Edits to a minibinder against TraK

The surface covered by the binder on TraK, a conjugal transfer protein from Caballeronia, ran across helices and a short adjoining loop. It combined exposed backbone groups, a leucine and a tyrosine available for packing, and several positively charged side chains. Every structure and binding outcome described here was computed, and none was measured.

Target sequence: MEKMSLSQRIAAQVLAESTGPSGAVNRATFLGIQSEVQRAIEEGWSILAIHRALQDSGVISFGYQAFRRYVKALIIDKNLAGIRTNQR

Starting binder, 93 residues: SSEKELIMAELILAEYEVFKKASSKQEKEKAIDRVMDIVEKYGPDAYVDVSPGSTLEEAMIQIVAATANHVAGKSPEAHKILMNIIEELLENN

Predicted structure:
Amino acid sequence: MEKMSLSQRIAAQVLAESTGPSGAVNRATFLGIQSEVQRAIEEGWSILAIHRALQDSGVISFGYQAFRRYVKALIIDKNLAGIRTNQR
Amino acid sequence: SSEKELIMAELILAEYEVFKKASSKQEKEKAIDRVMDIVEKYGPDAYVDVSPGSTLEEAMIQIVAATANHVAGKSPEAHKILMNIIEELLENN
Repeated sequence: MEKMSLSQRIAAQVLAESTGPSGAVNRATFLGIQSEVQRAIEEGWSILAIHRALQDSGVISFGYQAFRRYVKALIIDKNLAGIRTNQR
Repeated sequence: SSEKELIMAELILAEYEVFKKASSKQEKEKAIDRVMDIVEKYGPDAYVDVSPGSTLEEAMIQIVAATANHVAGKSPEAHKILMNIIEELLENN
């Protein structure tokens, strides 16, 4: 009956605690705060710290992994492709 | 049998050593960011998340545990490395 490994039990608990709106709503939420996130990264905040601040305050509901994916796709990869000559 | 999973686990272990030695909250947070960079590079289909309100040690446990589950059927040696990290974190916290 209790054949789940320790790591499986931990991961299952984290999954059971996750709930949230659709991916489209989450993306729209991120787009609305993208400039603030970019500023925090430029100021030297860790991505983890930014995520926690936003989640704890209720601005976002999605987890750290999803947040990192939005940061990469919408801030980091976009900035690399655009060559940062005029953004601050 | 999978070199990718073993490389991933060894890189995570190296960042865990940095995490343990870190003298500030900011440096521990950056080490966690780097662990996630490793997971994203070597195990991009792994589902990983962190519970709201977790301490930094709990966040590391949760990330490493999800990664250990991901490698469990692929690399027993990678799995063992990651489980040792979890066990040490649980004993000391």

In the starting model, the binder's second helix lay against target Gly44, Ser46 to Leu48, Tyr64 and Arg68. The following loop reached target Arg52, Gln55 and Gln65, while the third and fourth helices met the target's N-terminal region.

The first variant, p.Lys4Glu/p.Lys30His/p.Pro52Tyr, raised predicted binding over the starting design. In the binder's loop, Pro52 had rested against target Gln55; Tyr52 kept that contact and also reached Asp56, adding packing and a hydrogen bond. Binder His30, like the lysine, bonded to the target's Gly44 backbone and lay against Ser46, while position 4 made no lasting contact. The tyrosine was the likeliest contributor, though it was not tested alone. All three edits were carried forward.

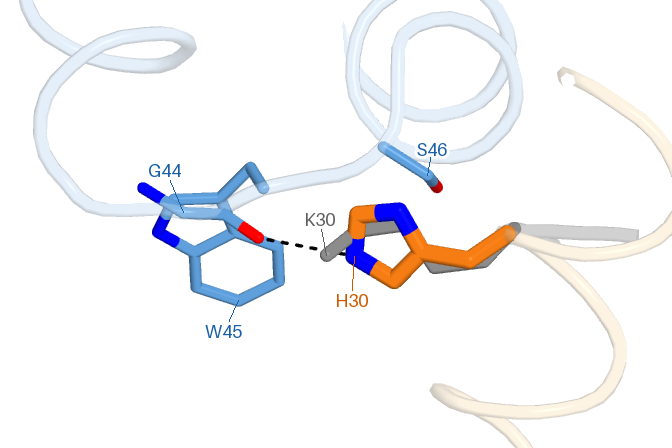
Binder edit p.Lys30His, with the old side chain in gray, the new one in orange and target Gly44, Trp45 and Ser46 in blue. Each close-up shows one of several predicted models, with close polar atoms joined by dashes; a bond that most other predictions lack is treated as absent in the text.

Introducing p.Ile38Leu/p.Ile86Ala yielded a binder predicted to grip more firmly than the running best. Neither position, in the second and fourth helices respectively, steadily touched the target before or after. Elsewhere, binder Glu29 gained contact with target Ala49, and binder Asp49 let go of target Gly63 and Tyr64. These shifts did not clearly explain the gain. Both edits joined the running best.

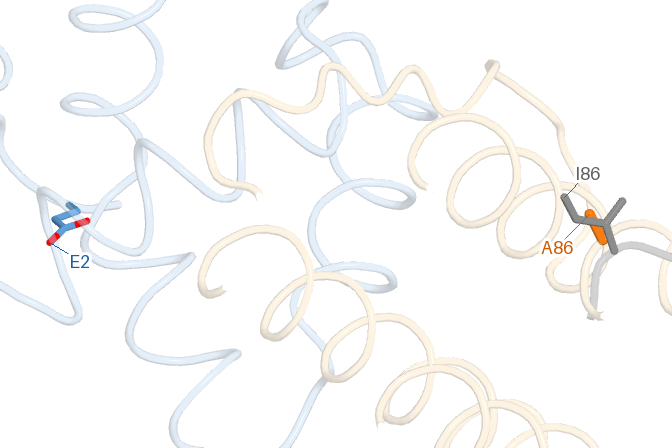
Binder edit p.Ile86Ala with target Glu2.

Variant p.Asp33Val/p.Ser54Trp showed a large loss in computed affinity, and no reliable bound arrangement emerged. Binder Asp33 had hydrogen-bonded to target Tyr64 and the backbone of Ile47 and Leu48, and formed a salt bridge with Arg68; a valine side chain can do none of this. Binder Ser54 had bonded to target Arg52, so either edit could have been responsible.

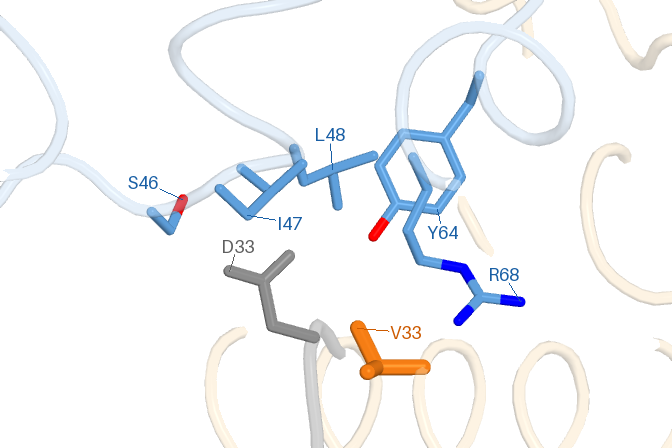
Binder edit p.Asp33Val among target Ser46, Ile47, Leu48, Tyr64 and Arg68.

With p.Glu29Phe/p.His30Thr/p.Tyr47Leu, affinity was expected to fall sharply. Binder Phe29 added target Arg52 to the glutamate's contacts with Leu48 and Ala49, but the short Thr30 lost the bond to target Gly44 and only grazed Ser46. Binder position 47 stayed marginal. The extra packing apparently could not offset what was given up.

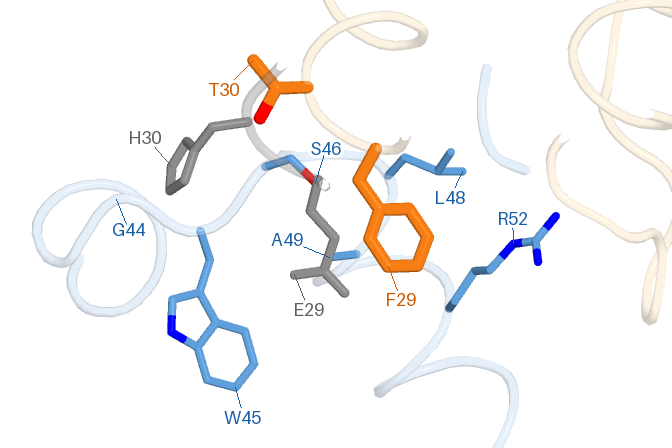
Binder edits p.Glu29Phe/p.His30Thr near target Gly44, Ser46, Leu48, Ala49 and Arg52.

Versus the running best, p.Ala46Asn/p.Leu56Trp/p.Ala59Gln was predicted to bind far worse. In the binder's third helix, Trp56 settled against target Arg52 and Gln59 remained peripheral. The loop, however, lost hydrogen bonds from positions 46, 52 and 54 to target Gln65, Asp56 and Arg52, respectively. Binder Tyr52 moved to target Leu48 and His51, suggesting an unfavorable rearrangement of the loop.

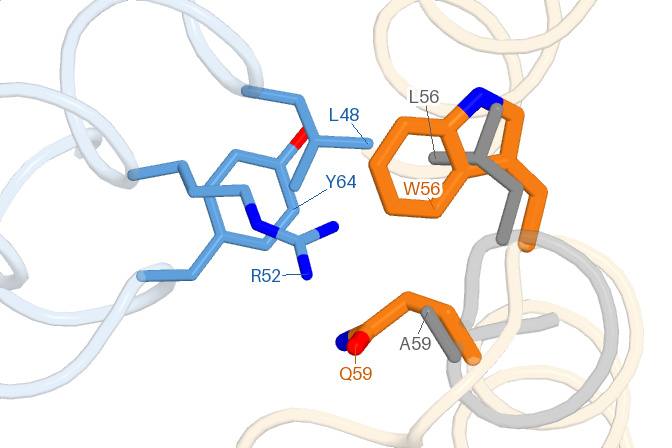
Binder edits p.Leu56Trp/p.Ala59Gln with target Leu48, Arg52 and Tyr64.

Placing p.Glu29Trp/p.Ile32Gln/p.Leu56Arg on the binder sent modelled binding far down. Binder Trp29 reached target Arg52, but polar Gln32 lost the isoleucine's contact with target Tyr64, and Arg56 found no steady partner. The binder shifted, gaining loop contacts around target Gly63 to Gln65 while its Tyr52 left target Asp56.

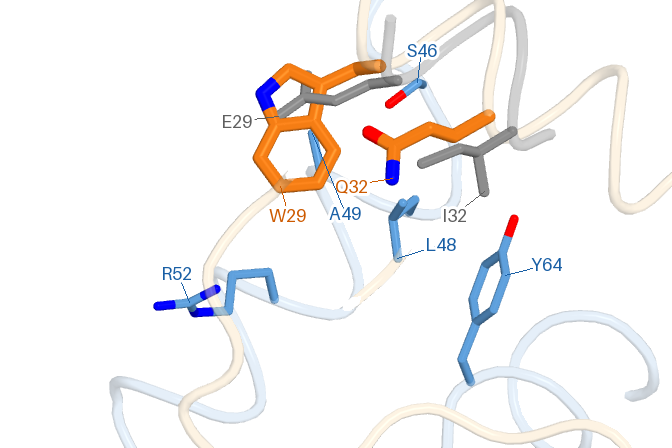
Binder edits p.Glu29Trp/p.Ile32Gln near target Leu48, Ala49, Arg52 and Tyr64.

The pair p.Glu29Gln/p.Ala46Leu gave a binder expected to hold the target less firmly. Binder Gln29 still lay against target Leu48 and Ala49, and Leu46 kept its backbone bond to target Gln65. The contacts did not explain the decline, though losing a negative charge near a basic surface may have mattered.

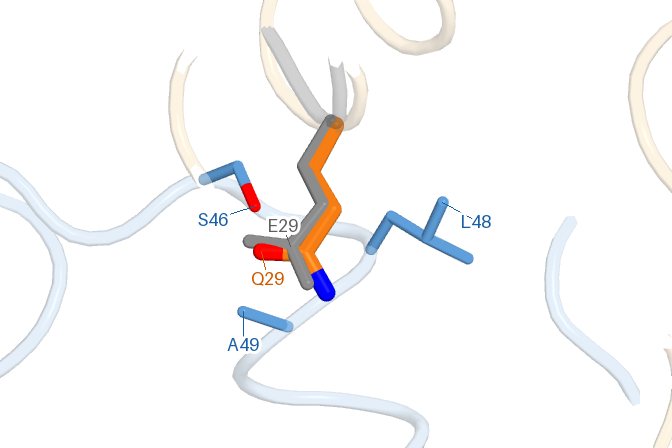
Binder edit p.Glu29Gln beside target Ser46, Leu48 and Ala49.

Variant p.Gln26Glu/p.Pro44Lys/p.Ser54Gly brought a large loss in predicted affinity. Binder Glu26 lost the hydrogen bond to the target's Gly44 backbone, plausibly because a carboxylate lacks glutamine's donor group. Binder Gly54 kept the backbone bond to target Arg52 but not the serine side chain's bond, and Lys44 lost a faint contact with target Arg69.

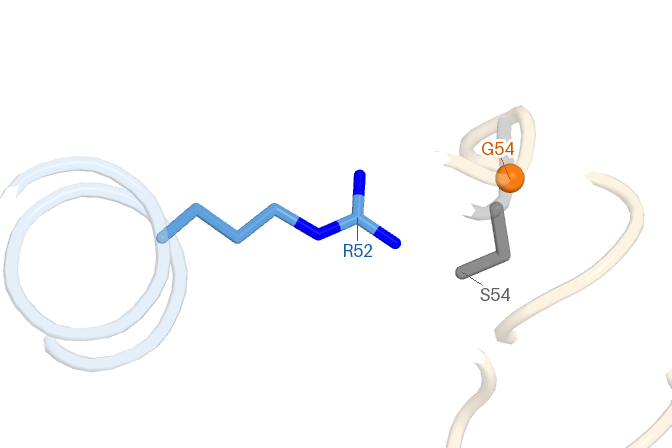
Binder edit p.Ser54Gly with target Arg52.

With p.Tyr52Gln/p.Thr55Pro, affinity was predicted to decrease steeply, and the binder could not be placed with confidence. The edits removed the ring that had lain against target Gln55 and Asp56 and put proline at a loop position that had only brushed target Arg52. Lost packing or a constrained backbone could each have contributed.

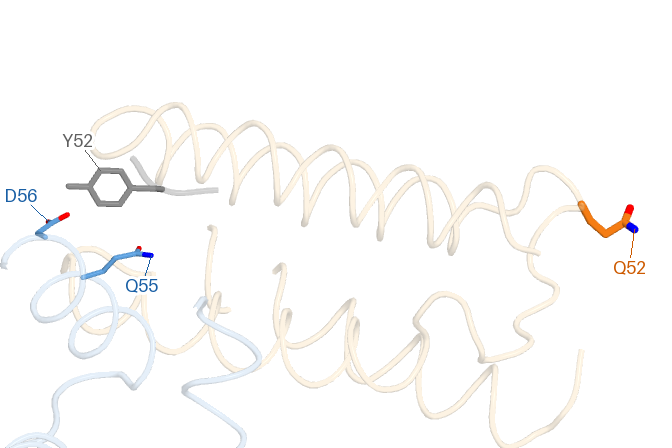
Binder edit p.Tyr52Gln, laid onto the earlier design's pose, with target Gln55 and Asp56.

Against the running best, p.Glu29Trp/p.Asp33Tyr/p.Leu56Met bound far worse in the prediction, which gave no dependable complex. Tyrosine at binder position 33 put a bulky neutral ring where a small carboxylate had met the target's backbone and Arg68. That was a plausible cause, although the accompanying edits prevented firm attribution.

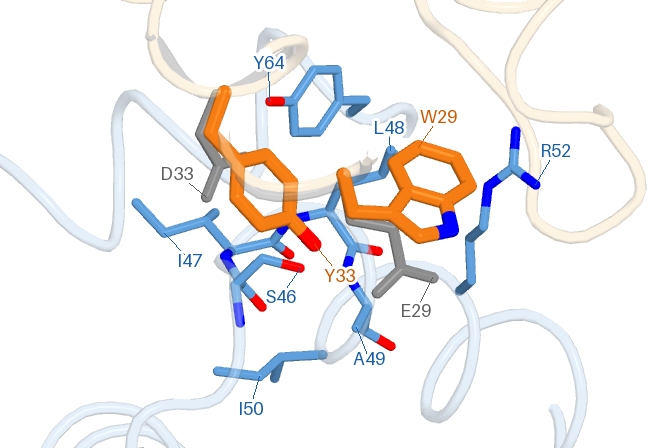
Binder edits p.Glu29Trp/p.Asp33Tyr, laid onto the earlier design's pose, near target Ser46 to Ile50, Arg52 and Tyr64.

The edits p.Ile32Gln/p.Asp37Ile/p.Leu56Val took computed binding far below the running best and left the binder's placement uncertain. Binder Asp37 had formed salt bridges with target Arg68 and Lys72, and Ile32 had nestled against target Leu48 and Tyr64. Making the charged position nonpolar and the nonpolar one polar probably suited neither patch.

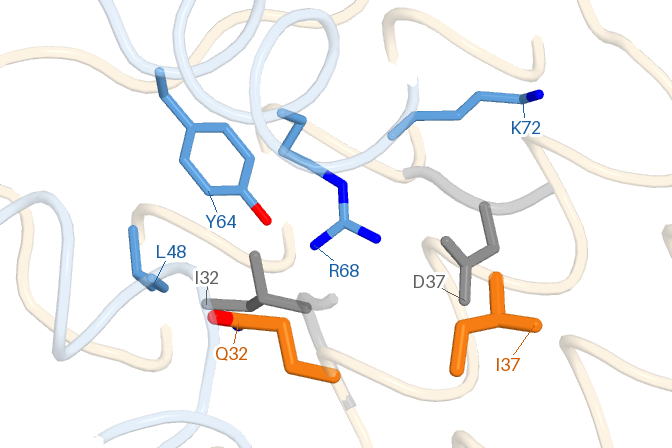
Binder edits p.Ile32Gln/p.Asp37Ile with target Leu48, Tyr64, Arg68 and Lys72.

Combining p.Glu29Trp/p.Pro44Ala produced a much weaker predicted grip. Binder Trp29 added contact with target Trp45, and Ala44 lost the proline's slight touch on target Arg69. Binder Ile32 also left target Tyr64, and Ala46 and Val48 lost their backbone bonds to target Gln65. The large ring or a looser loop may have unsettled these more distant contacts.

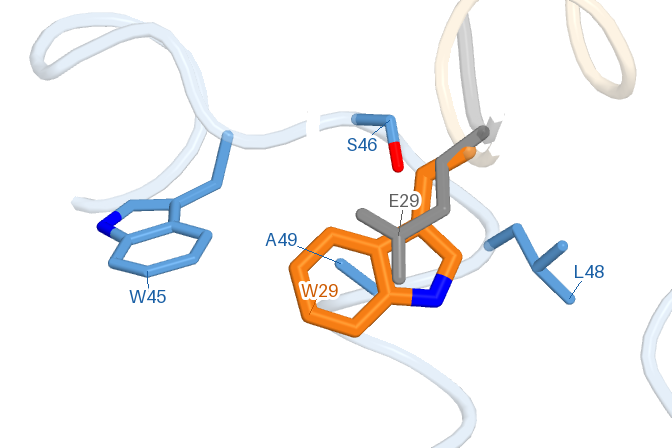
Binder edit p.Glu29Trp beside target Trp45, Ser46, Leu48 and Ala49.

Variant p.Glu40Gln/p.Leu56Tyr registered a large loss in modelled affinity. Binder Glu40 had paired with both target Arg68 and Lys72, whereas neutral Gln40 made only a hydrogen bond to Arg68. Binder Tyr56 packed more closely than leucine against target Leu48 and Arg52, so the missing charge seemed the likelier cause.

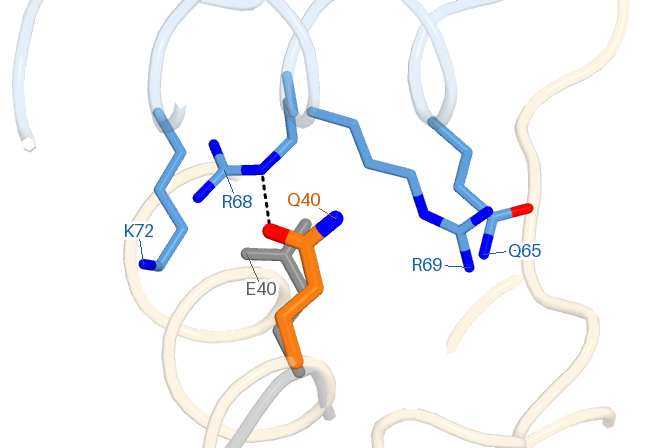
Binder edit p.Glu40Gln with target Gln65, Arg68, Arg69 and Lys72.

With p.Glu40Asp/p.Val48Ala, affinity was expected to drop greatly. Binder Asp40 kept the salt bridge to target Arg68 but no longer reached Lys72, while Ala48 retained the backbone bond to target Gln65. Length as well as charge may therefore have mattered at position 40, although the loop edit could not be excluded.

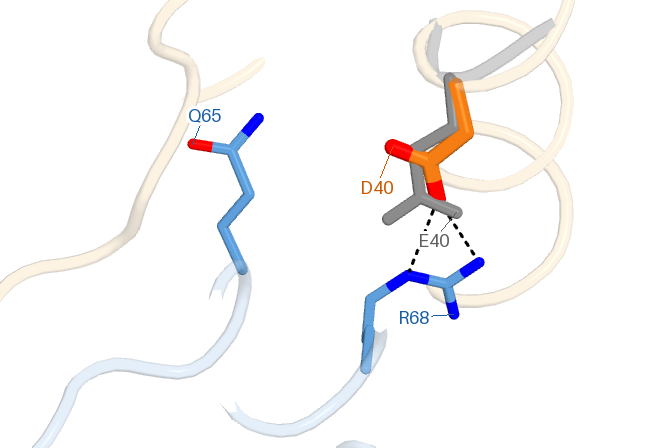
Binder edit p.Glu40Asp near target Gln65 and Arg68, with the old binder laid onto the new pose.

Compared with the running best, p.Asp33Phe/p.Tyr52Lys was computed to bind far worse, with no trustworthy bound structure. Phenylalanine could not reproduce the polar bonds of binder Asp33, and lysine removed the aromatic surface facing target Gln55 and Asp56. Both parts of the interface were probably disturbed.

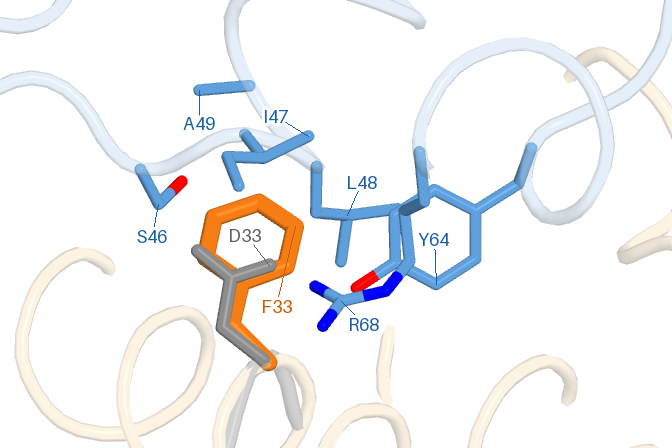
Binder edit p.Asp33Phe, laid onto the earlier design's pose, among target Ser46 to Ala49, Tyr64 and Arg68.

Making p.Met36Trp/p.Tyr52Thr on the binder lowered predicted binding by a wide margin. Binder Trp36 added target Gln65 to the methionine's contacts with Tyr64 and Arg68, while Thr52 exchanged target Gln55 and Asp56 for Leu48, Arg52 and Tyr64. The salt bridge from binder Asp33 to target Arg68 was among the contacts lost, possibly through crowding by the tryptophan.

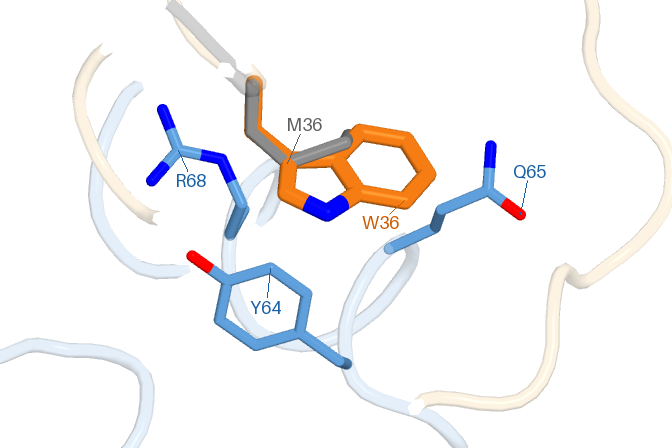
Binder edit p.Met36Trp with target Tyr64, Gln65 and Arg68.

The edits p.His30Val/p.Ala46Phe yielded a binder predicted to hold on much less firmly. Like threonine earlier, binder Val30 lost the bond to target Gly44 and scarcely reached Ser46. Binder Phe46 preserved the backbone bond to target Gln65, which pointed to position 30 without isolating it.

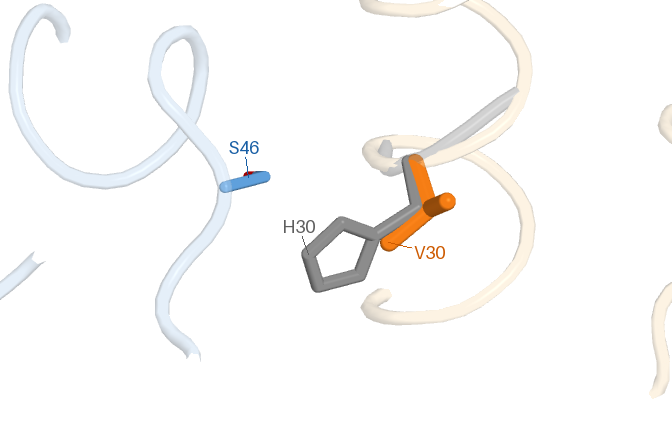
Binder edit p.His30Val beside target Ser46, with the old binder laid onto the new pose.

The best design overall was the second variant, which carried p.Lys4Glu/p.Lys30His/p.Ile38Leu/p.Pro52Tyr/p.Ile86Ala; no later edit was kept. It was predicted to bind better than the start, through a confidently modelled interface that no longer included the target's N-terminal region.

Final binder: SSEEELIMAELILAEYEVFKKASSKQEKEHAIDRVMDLVEKYGPDAYVDVSYGSTLEEAMIQIVAATANHVAGKSPEAHKILMNIAEELLENN

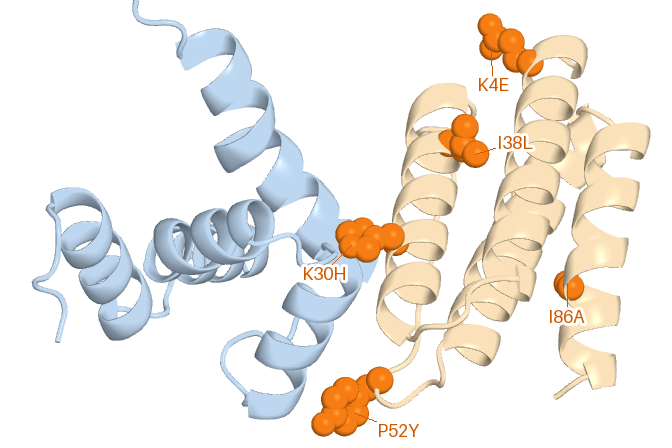
The whole final complex, with the target in pale blue, the binder in pale orange and side chains that differ from the start as orange spheres.

The predictions favored an interface carried by the binder's second helix and the following loop, although no edit was tested singly. On the helix, they favored Asp33 against the target's Ile47 and Leu48 backbone, Tyr64 and Arg68, with acidic Asp37 and Glu40 each reaching target Arg68 and Lys72. Moderately sized nonpolar side chains at binder positions 32 and 36 covered target Tyr64, and hydrogen-bond donors at 26 and 30 met target Gly44. In the loop, they favored Tyr52 against target Gln55 and Asp56, Ser54 at target Arg52, and backbone bonds from positions 46 and 48 to target Gln65. They argued against removing the helix's interface acids, shortening position 40, placing short branched residues at 30, or adding aromatic bulk at 29, 36 or 56, where extra packing never came with better predicted binding.